A nanobody against bacterial pyridoxal phosphate homeostasis protein, one substitution at a time

The surface this nanobody covered on bacterial pyridoxal phosphate homeostasis protein was a patchwork of helices, strands and loops. It mixed nonpolar side chains with charged ones and with stretches of accessible backbone.

Target sequence: MSIADNLAIIREKIAAAARRAGRDPAEVRLVAVSKTKPAEAVDEAARAGQRLFGENYVQEFTAKAPAVREAVEWHFIGHLQSNKVKSLAGLVSMIHSVDRLSLAEEIDRQWGRLGAVCDILVQVNIAGEATKSGTSAAELVALVRAVAALPHLRVQGLMTMPPFFDDPEGARPYFRQLKRLAGIVAAEGIPNVAMAELSMGMSGDFEAAVEEGATLVRVGTALFGEREYRL

Starting nanobody sequence: EVQLVESGGGLVQPGGSLTLSCAASGFPRTPAYMAWYRQAPGKKRELVAGITILGVINYMDSVKGRFTISRDNAKNSVYLQMNSLRAEDTAVYYCATLELIRRLTELVWGQGTLVTVSS

Every structure and binding outcome here came from computation, not experiment. Each round made one substitution in the best design so far and was judged against it. Residues are numbered sequentially along each chain, not by an antibody scheme.

Round 1 made T105Q in the binder's CDR3 loop. Thr105 had paired backbone to backbone with the target's Val72, rested against Trp74 and hydrogen-bonded to the Leu91 backbone. The variant scored above the start and was kept. Gln105 preserved the Val72 pairing and Trp74 packing, and traded the Leu91 bond for hydrogen bonds to Trp74 and the Ala65 backbone. Its longer reach probably helped. Elsewhere, the binder's Ala32 and Ile53 eased away from the target, and its Arg103 no longer sat near the target's like-charged Arg29.

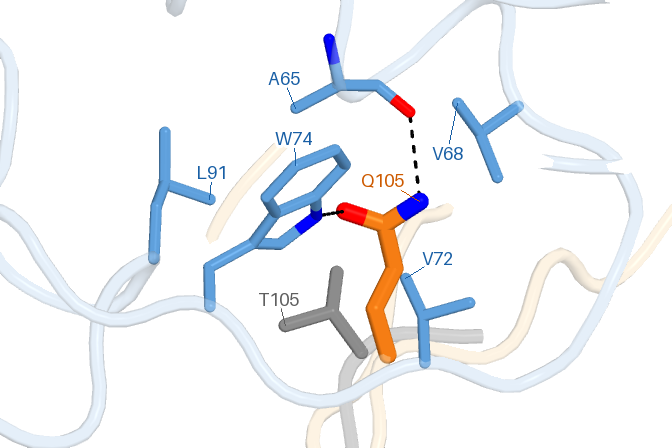
T105Q, with the old side chain gray, the new one orange, and target residues Ala65, Val68, Val72, Trp74 and Leu91 blue. Here and below, any dashes link polar atoms that lie close in one sampled model; the description keeps to bonds found in a majority of the models.

Round 2 tried I53Q in CDR2, where Ile53 only grazed the target's Leu114. The modelled interaction got stronger, and the substitution stayed. Gln53 settled against that helix residue, although the binder's Arg103 lost a hydrogen bond to the target's Ser93 backbone. Glutamine may suit a partly exposed spot, since its methylene groups can pack while its amide faces water.

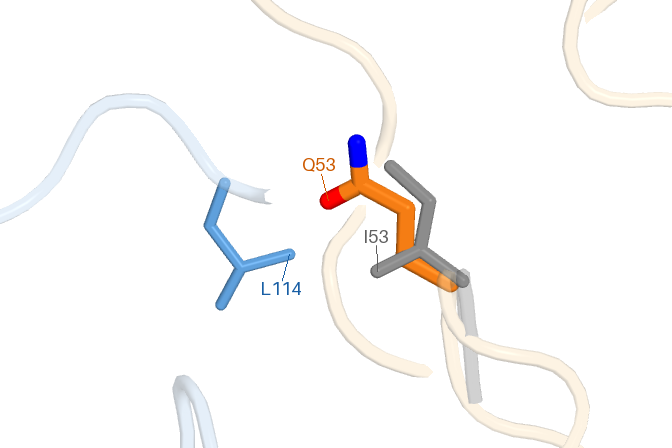
I53Q beside the target's Leu114.

In round 3, R103Y replaced a CDR3 arginine that lay against the target's Glu73 and Ser93 and formed salt bridges with Glu73 and Asp119. It scored far below the best design so far and was dropped. The variant could not be placed reliably on the target, plausibly because neutral tyrosine cannot balance those acidic strand residues.

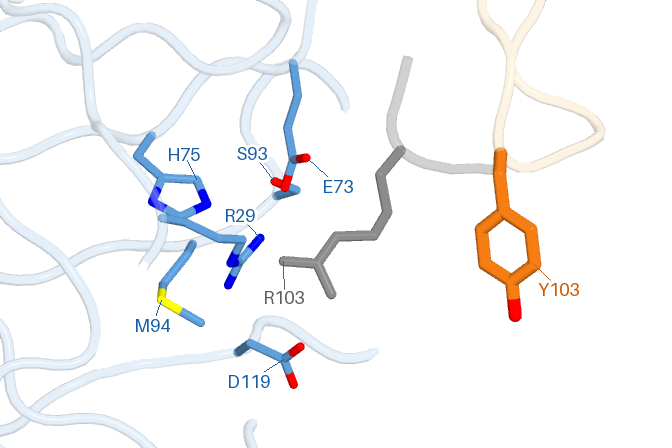
R103Y overlaid on the earlier pose, near target residues Arg29, Glu73, Ser93 and Asp119.

Round 4 changed the neighboring position with L104N. Leu104 had nestled among the target's Arg51, Ala71, Val72 and Glu73. The modelled interaction became much weaker, so leucine stayed. No dependable binding arrangement emerged. Even charged residues offer nonpolar stems to lean on, and a small polar amide was probably a poor match for them.

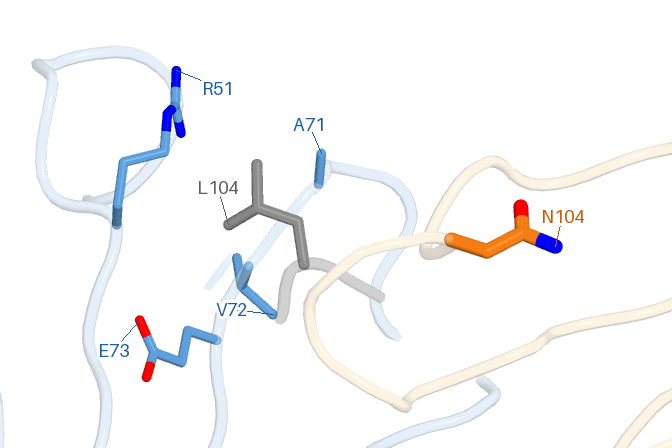
L104N overlaid on the earlier pose, among target residues Arg51, Ala71, Val72 and Glu73.

Round 5, R103N, put asparagine in place of the arginine paired with the target's Glu73 and Asp119. This variant scored far below the best design so far and was set aside. Its position on the target was uncertain. With an aromatic ring and a small amide both faring badly, the position appeared to need positive charge on a long side chain.

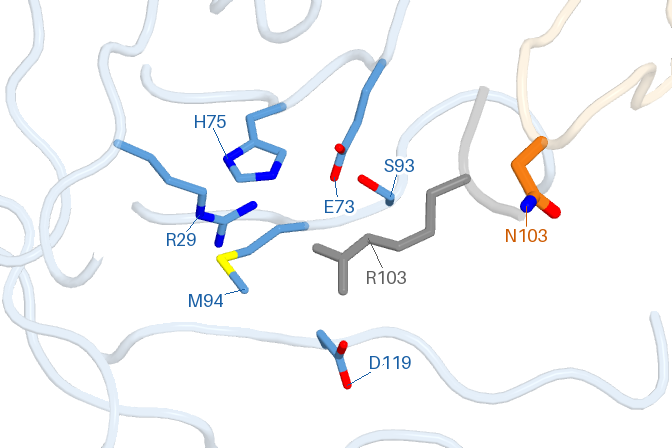
R103N overlaid on the earlier pose, near target residues Glu73, His75, Ser93 and Asp119.

Round 6 moved to CDR1 with R29P, where the binder's Arg29 just brushed the target's Gly115. The score was essentially level, and arginine was retained. Pro29 made no lasting target contact, suggesting a peripheral position. The binder's Arg103 regained its bond to the Ser93 backbone, while its Leu98 lost contact with the target's Pro66.

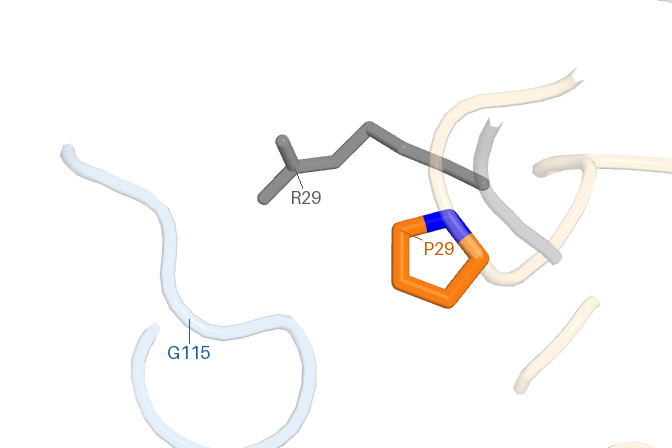
R29P near the target's Gly115.

Round 7 made P28T, at a CDR1 proline with no persistent target contact. The modelled interaction weakened sharply, and the substitution was discarded. Thr28 did not engage the target either, though the binder's Leu100 and Leu104 lost their packing with Leu91 and Ala71, respectively. Local contacts did not explain the drop, but proline's rigidity may have helped shape the loops.

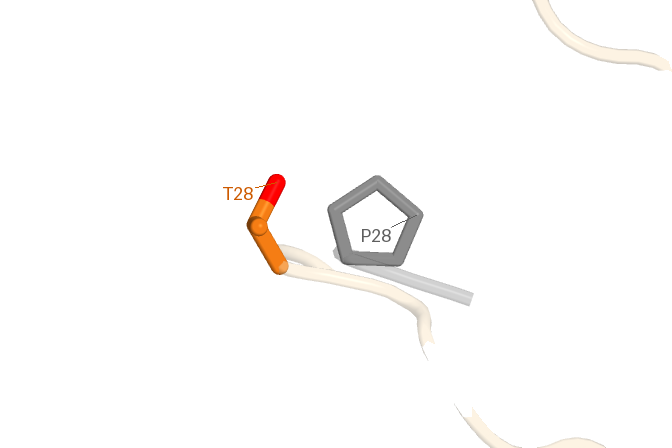
P28T, with no target residue close enough to draw.

In round 8, Q105N altered the glutamine that hydrogen-bonded to the target's Trp74 and the backbones of Ala65 and Val72. The result scored far below the best design so far, leaving Gln105 in place. No reliable complex was predicted. Asparagine carries the same amide on a chain one carbon shorter, so it may have lacked glutamine's reach without reproducing threonine's compact fit.

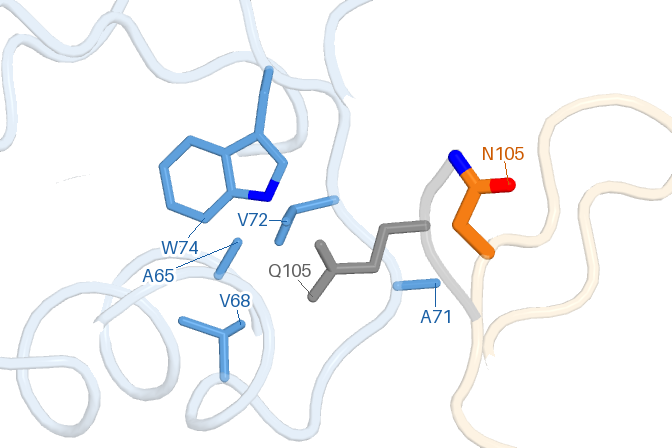
Q105N overlaid on the earlier pose, with target residues Ala65, Val72 and Trp74.

Round 9 introduced L100Y in CDR3, where Leu100 leaned on the target's Leu91. The modelled interaction got much weaker, and leucine was kept. Tyr100 only skimmed the target's Trp74, Gly90, Leu91 and Val92. The larger, flatter ring probably could not settle against this loop.

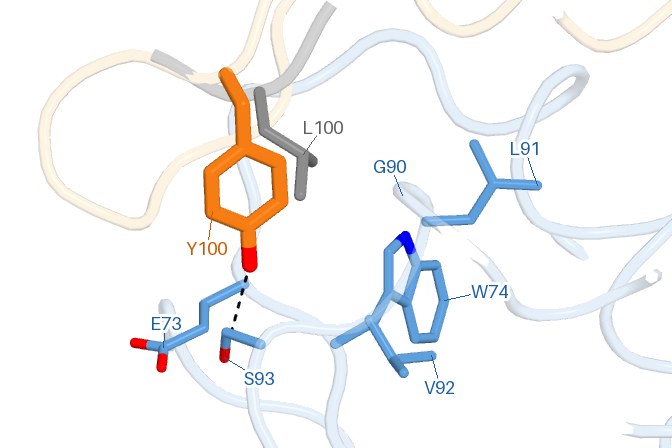
L100Y with target residues Trp74, Gly90, Leu91 and Val92.

Round 10 reversed a CDR3 charge with E106K. Glu106 had rested on the target's Ala71. The variant scored above the best design so far and took its place. Lys106 still touched Ala71 and formed no salt bridge, though it may have relieved repulsion from the target's nearby Glu70. Other contacts shifted too. The binder's Ala32 returned to Gly90, and Gln105 gained packing and a backbone hydrogen bond at Leu91. Meanwhile, its Leu54 lost a hydrogen bond to Lys86, and Leu98 and Leu100 loosened from Pro66 and Leu91, respectively.

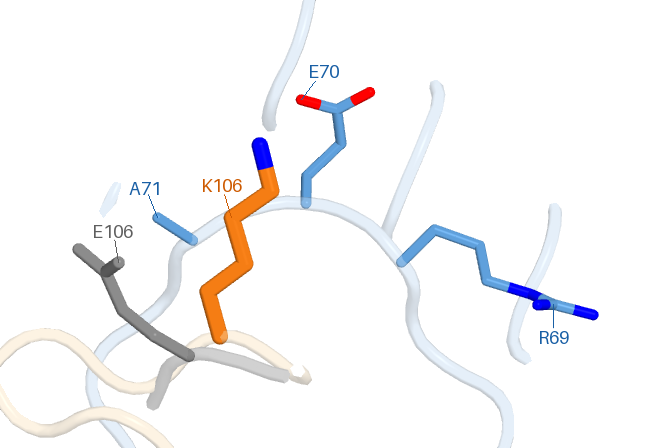
E106K beside target residues Arg69, Glu70 and Ala71.

Round 11 made N58Q in CDR2, where Asn58 had no regular partner on the target. The modelled interaction grew stronger, and the substitution was carried forward. Gln58 hydrogen-bonded to the backbone of Thr62 in a target helix. The extra carbon apparently brought the amide within range.

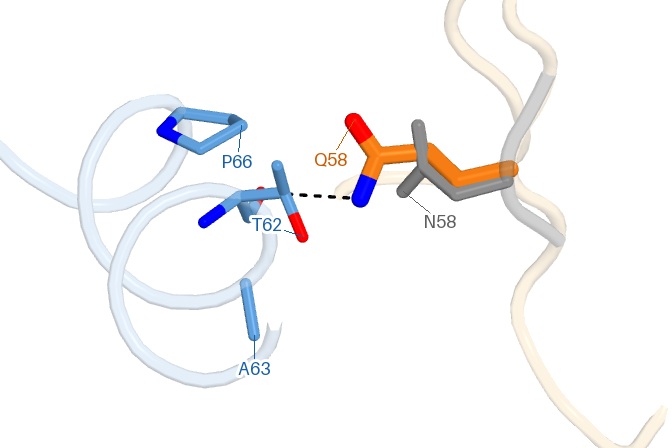
N58Q near target residues Thr62, Ala63 and Pro66.

Round 12 tested L98F at a CDR3 leucine that by then only lightly touched the target's Leu91. The score hardly moved, so Leu98 remained. Phe98 pressed against the target's Ala65, Pro66 and Leu91, but the binder's Gln105 lost its own hold on Leu91. The gain and loss may have cancelled.

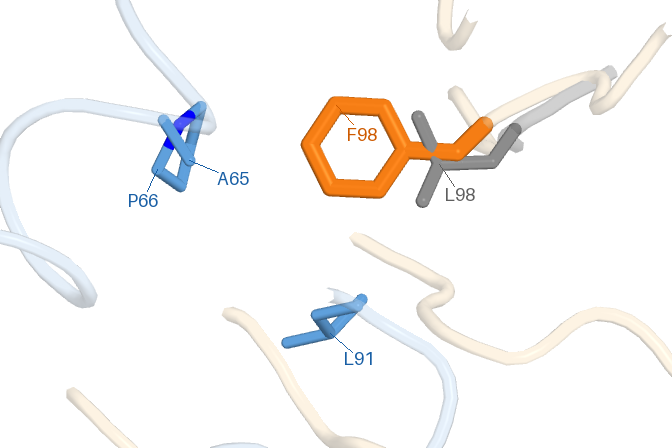
L98F with target residues Ala65, Pro66 and Leu91.

In round 13, K106D exchanged the lysine lying against the target's Ala71 for aspartate. It scored far below the best design so far and was not kept. Asp106 still met Ala71, but the binder's Arg45 lost a backbone hydrogen bond to Arg69, and Gln105 let go of Leu91. Renewed contacts with the target's Ser93 and Trp74 did not compensate. Both acidic residues had now trailed lysine, suggesting that negative charge was unwelcome near the target's Glu70.

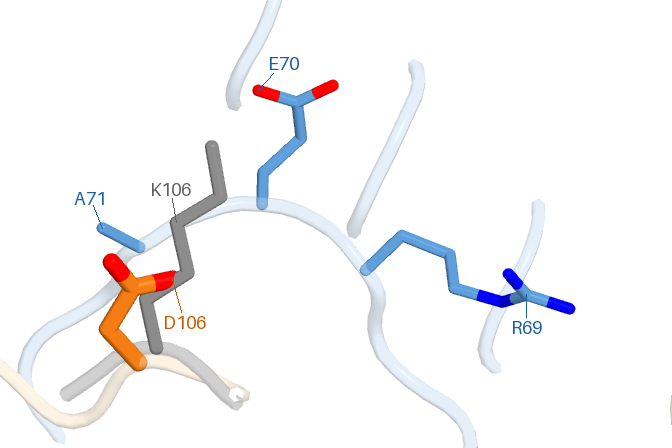
K106D beside target residues Arg69, Glu70 and Ala71.

Round 14 applied L104N to the updated design, in which Leu104 still sat against the target's Arg51, Ala71, Val72 and Glu73. The modelled interaction was again much weaker, and leucine stayed. Asn104 made only glancing contact with those residues, supporting the idea that it lacked the nonpolar bulk to fill the site.

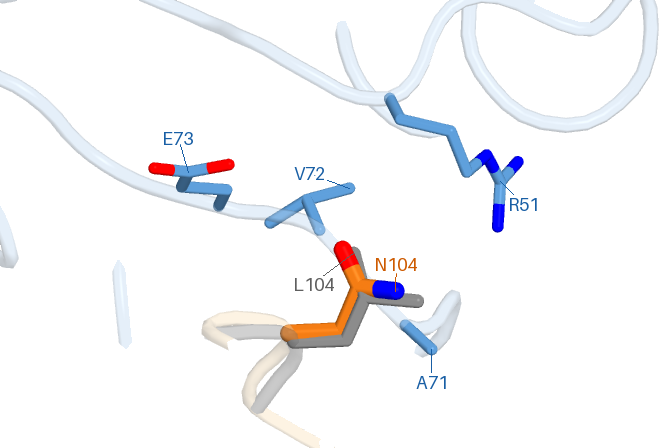
L104N among target residues Arg51, Ala71, Val72 and Glu73.

Round 15, L104F, swapped the same leucine, with the same target partners, for an aromatic residue. The variant scored far below the best design so far and was rejected. Phe104 kept contact with Arg51, Val72 and Glu73 but lost Ala71. Hydrophobicity alone seemed insufficient, and leucine's size and branched shape probably mattered too.

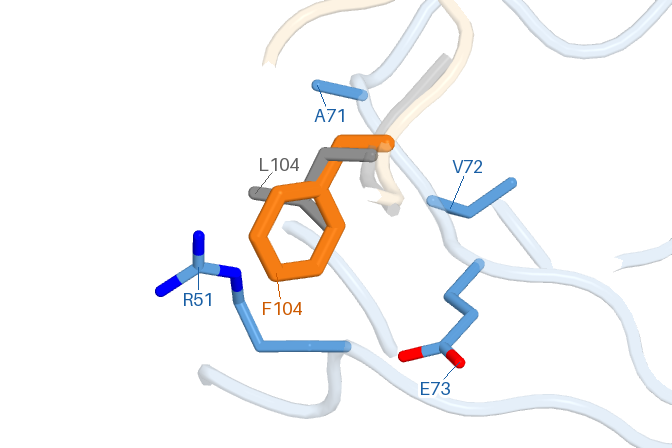
L104F among target residues Arg51, Ala71, Val72 and Glu73.

The best design overall was the one from round 11, carrying I53Q, N58Q, T105Q and E106K. It scored far above the start, and its interface was predicted with confidence.

Final nanobody sequence: EVQLVESGGGLVQPGGSLTLSCAASGFPRTPAYMAWYRQAPGKKRELVAGITQLGVIQYMDSVKGRFTISRDNAKNSVYLQMNSLRAEDTAVYYCATLELIRRLQKLVWGQGTLVTVSS

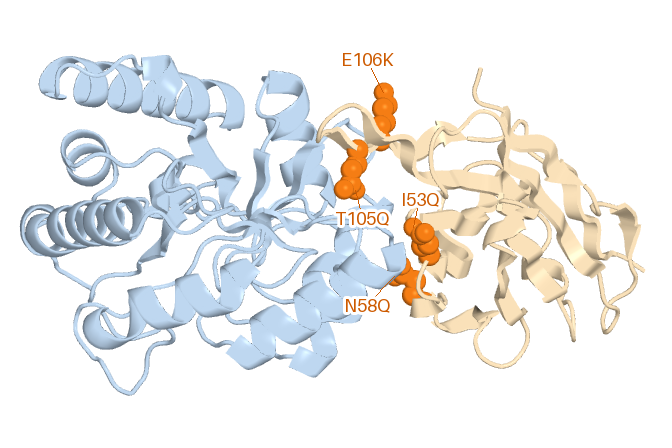
The whole final complex, with the target pale blue, the binder pale orange and the side chains that differ from the start as orange spheres.

The predictions favored a binder anchored by CDR3 positions 103 to 106 along the target's Ala71 to Glu73 stretch. Position 103 called for a long, positive arginine to meet Glu73 and Asp119, and 104 for a branched, nonpolar leucine. Glutamine did best at 105, where it ended up pairing with the Val72 backbone and engaging Leu91, and lysine beat both acids at 106. In CDR2, glutamines at 53 and 58 reached the target's Leu114 and Thr62. Untested positions completed the modelled interface, including the binder's Tyr33, Tyr37 and Leu47 around Pro66, and its Leu54 and Val56 against Lys86.

The same predictions argued against neutral replacements at binder position 103, asparagine at 104 or 105, aromatic rings at 100 or 104, and negative charge at 106. They also favored keeping the binder's Pro28, even though it made no steady contact with the target.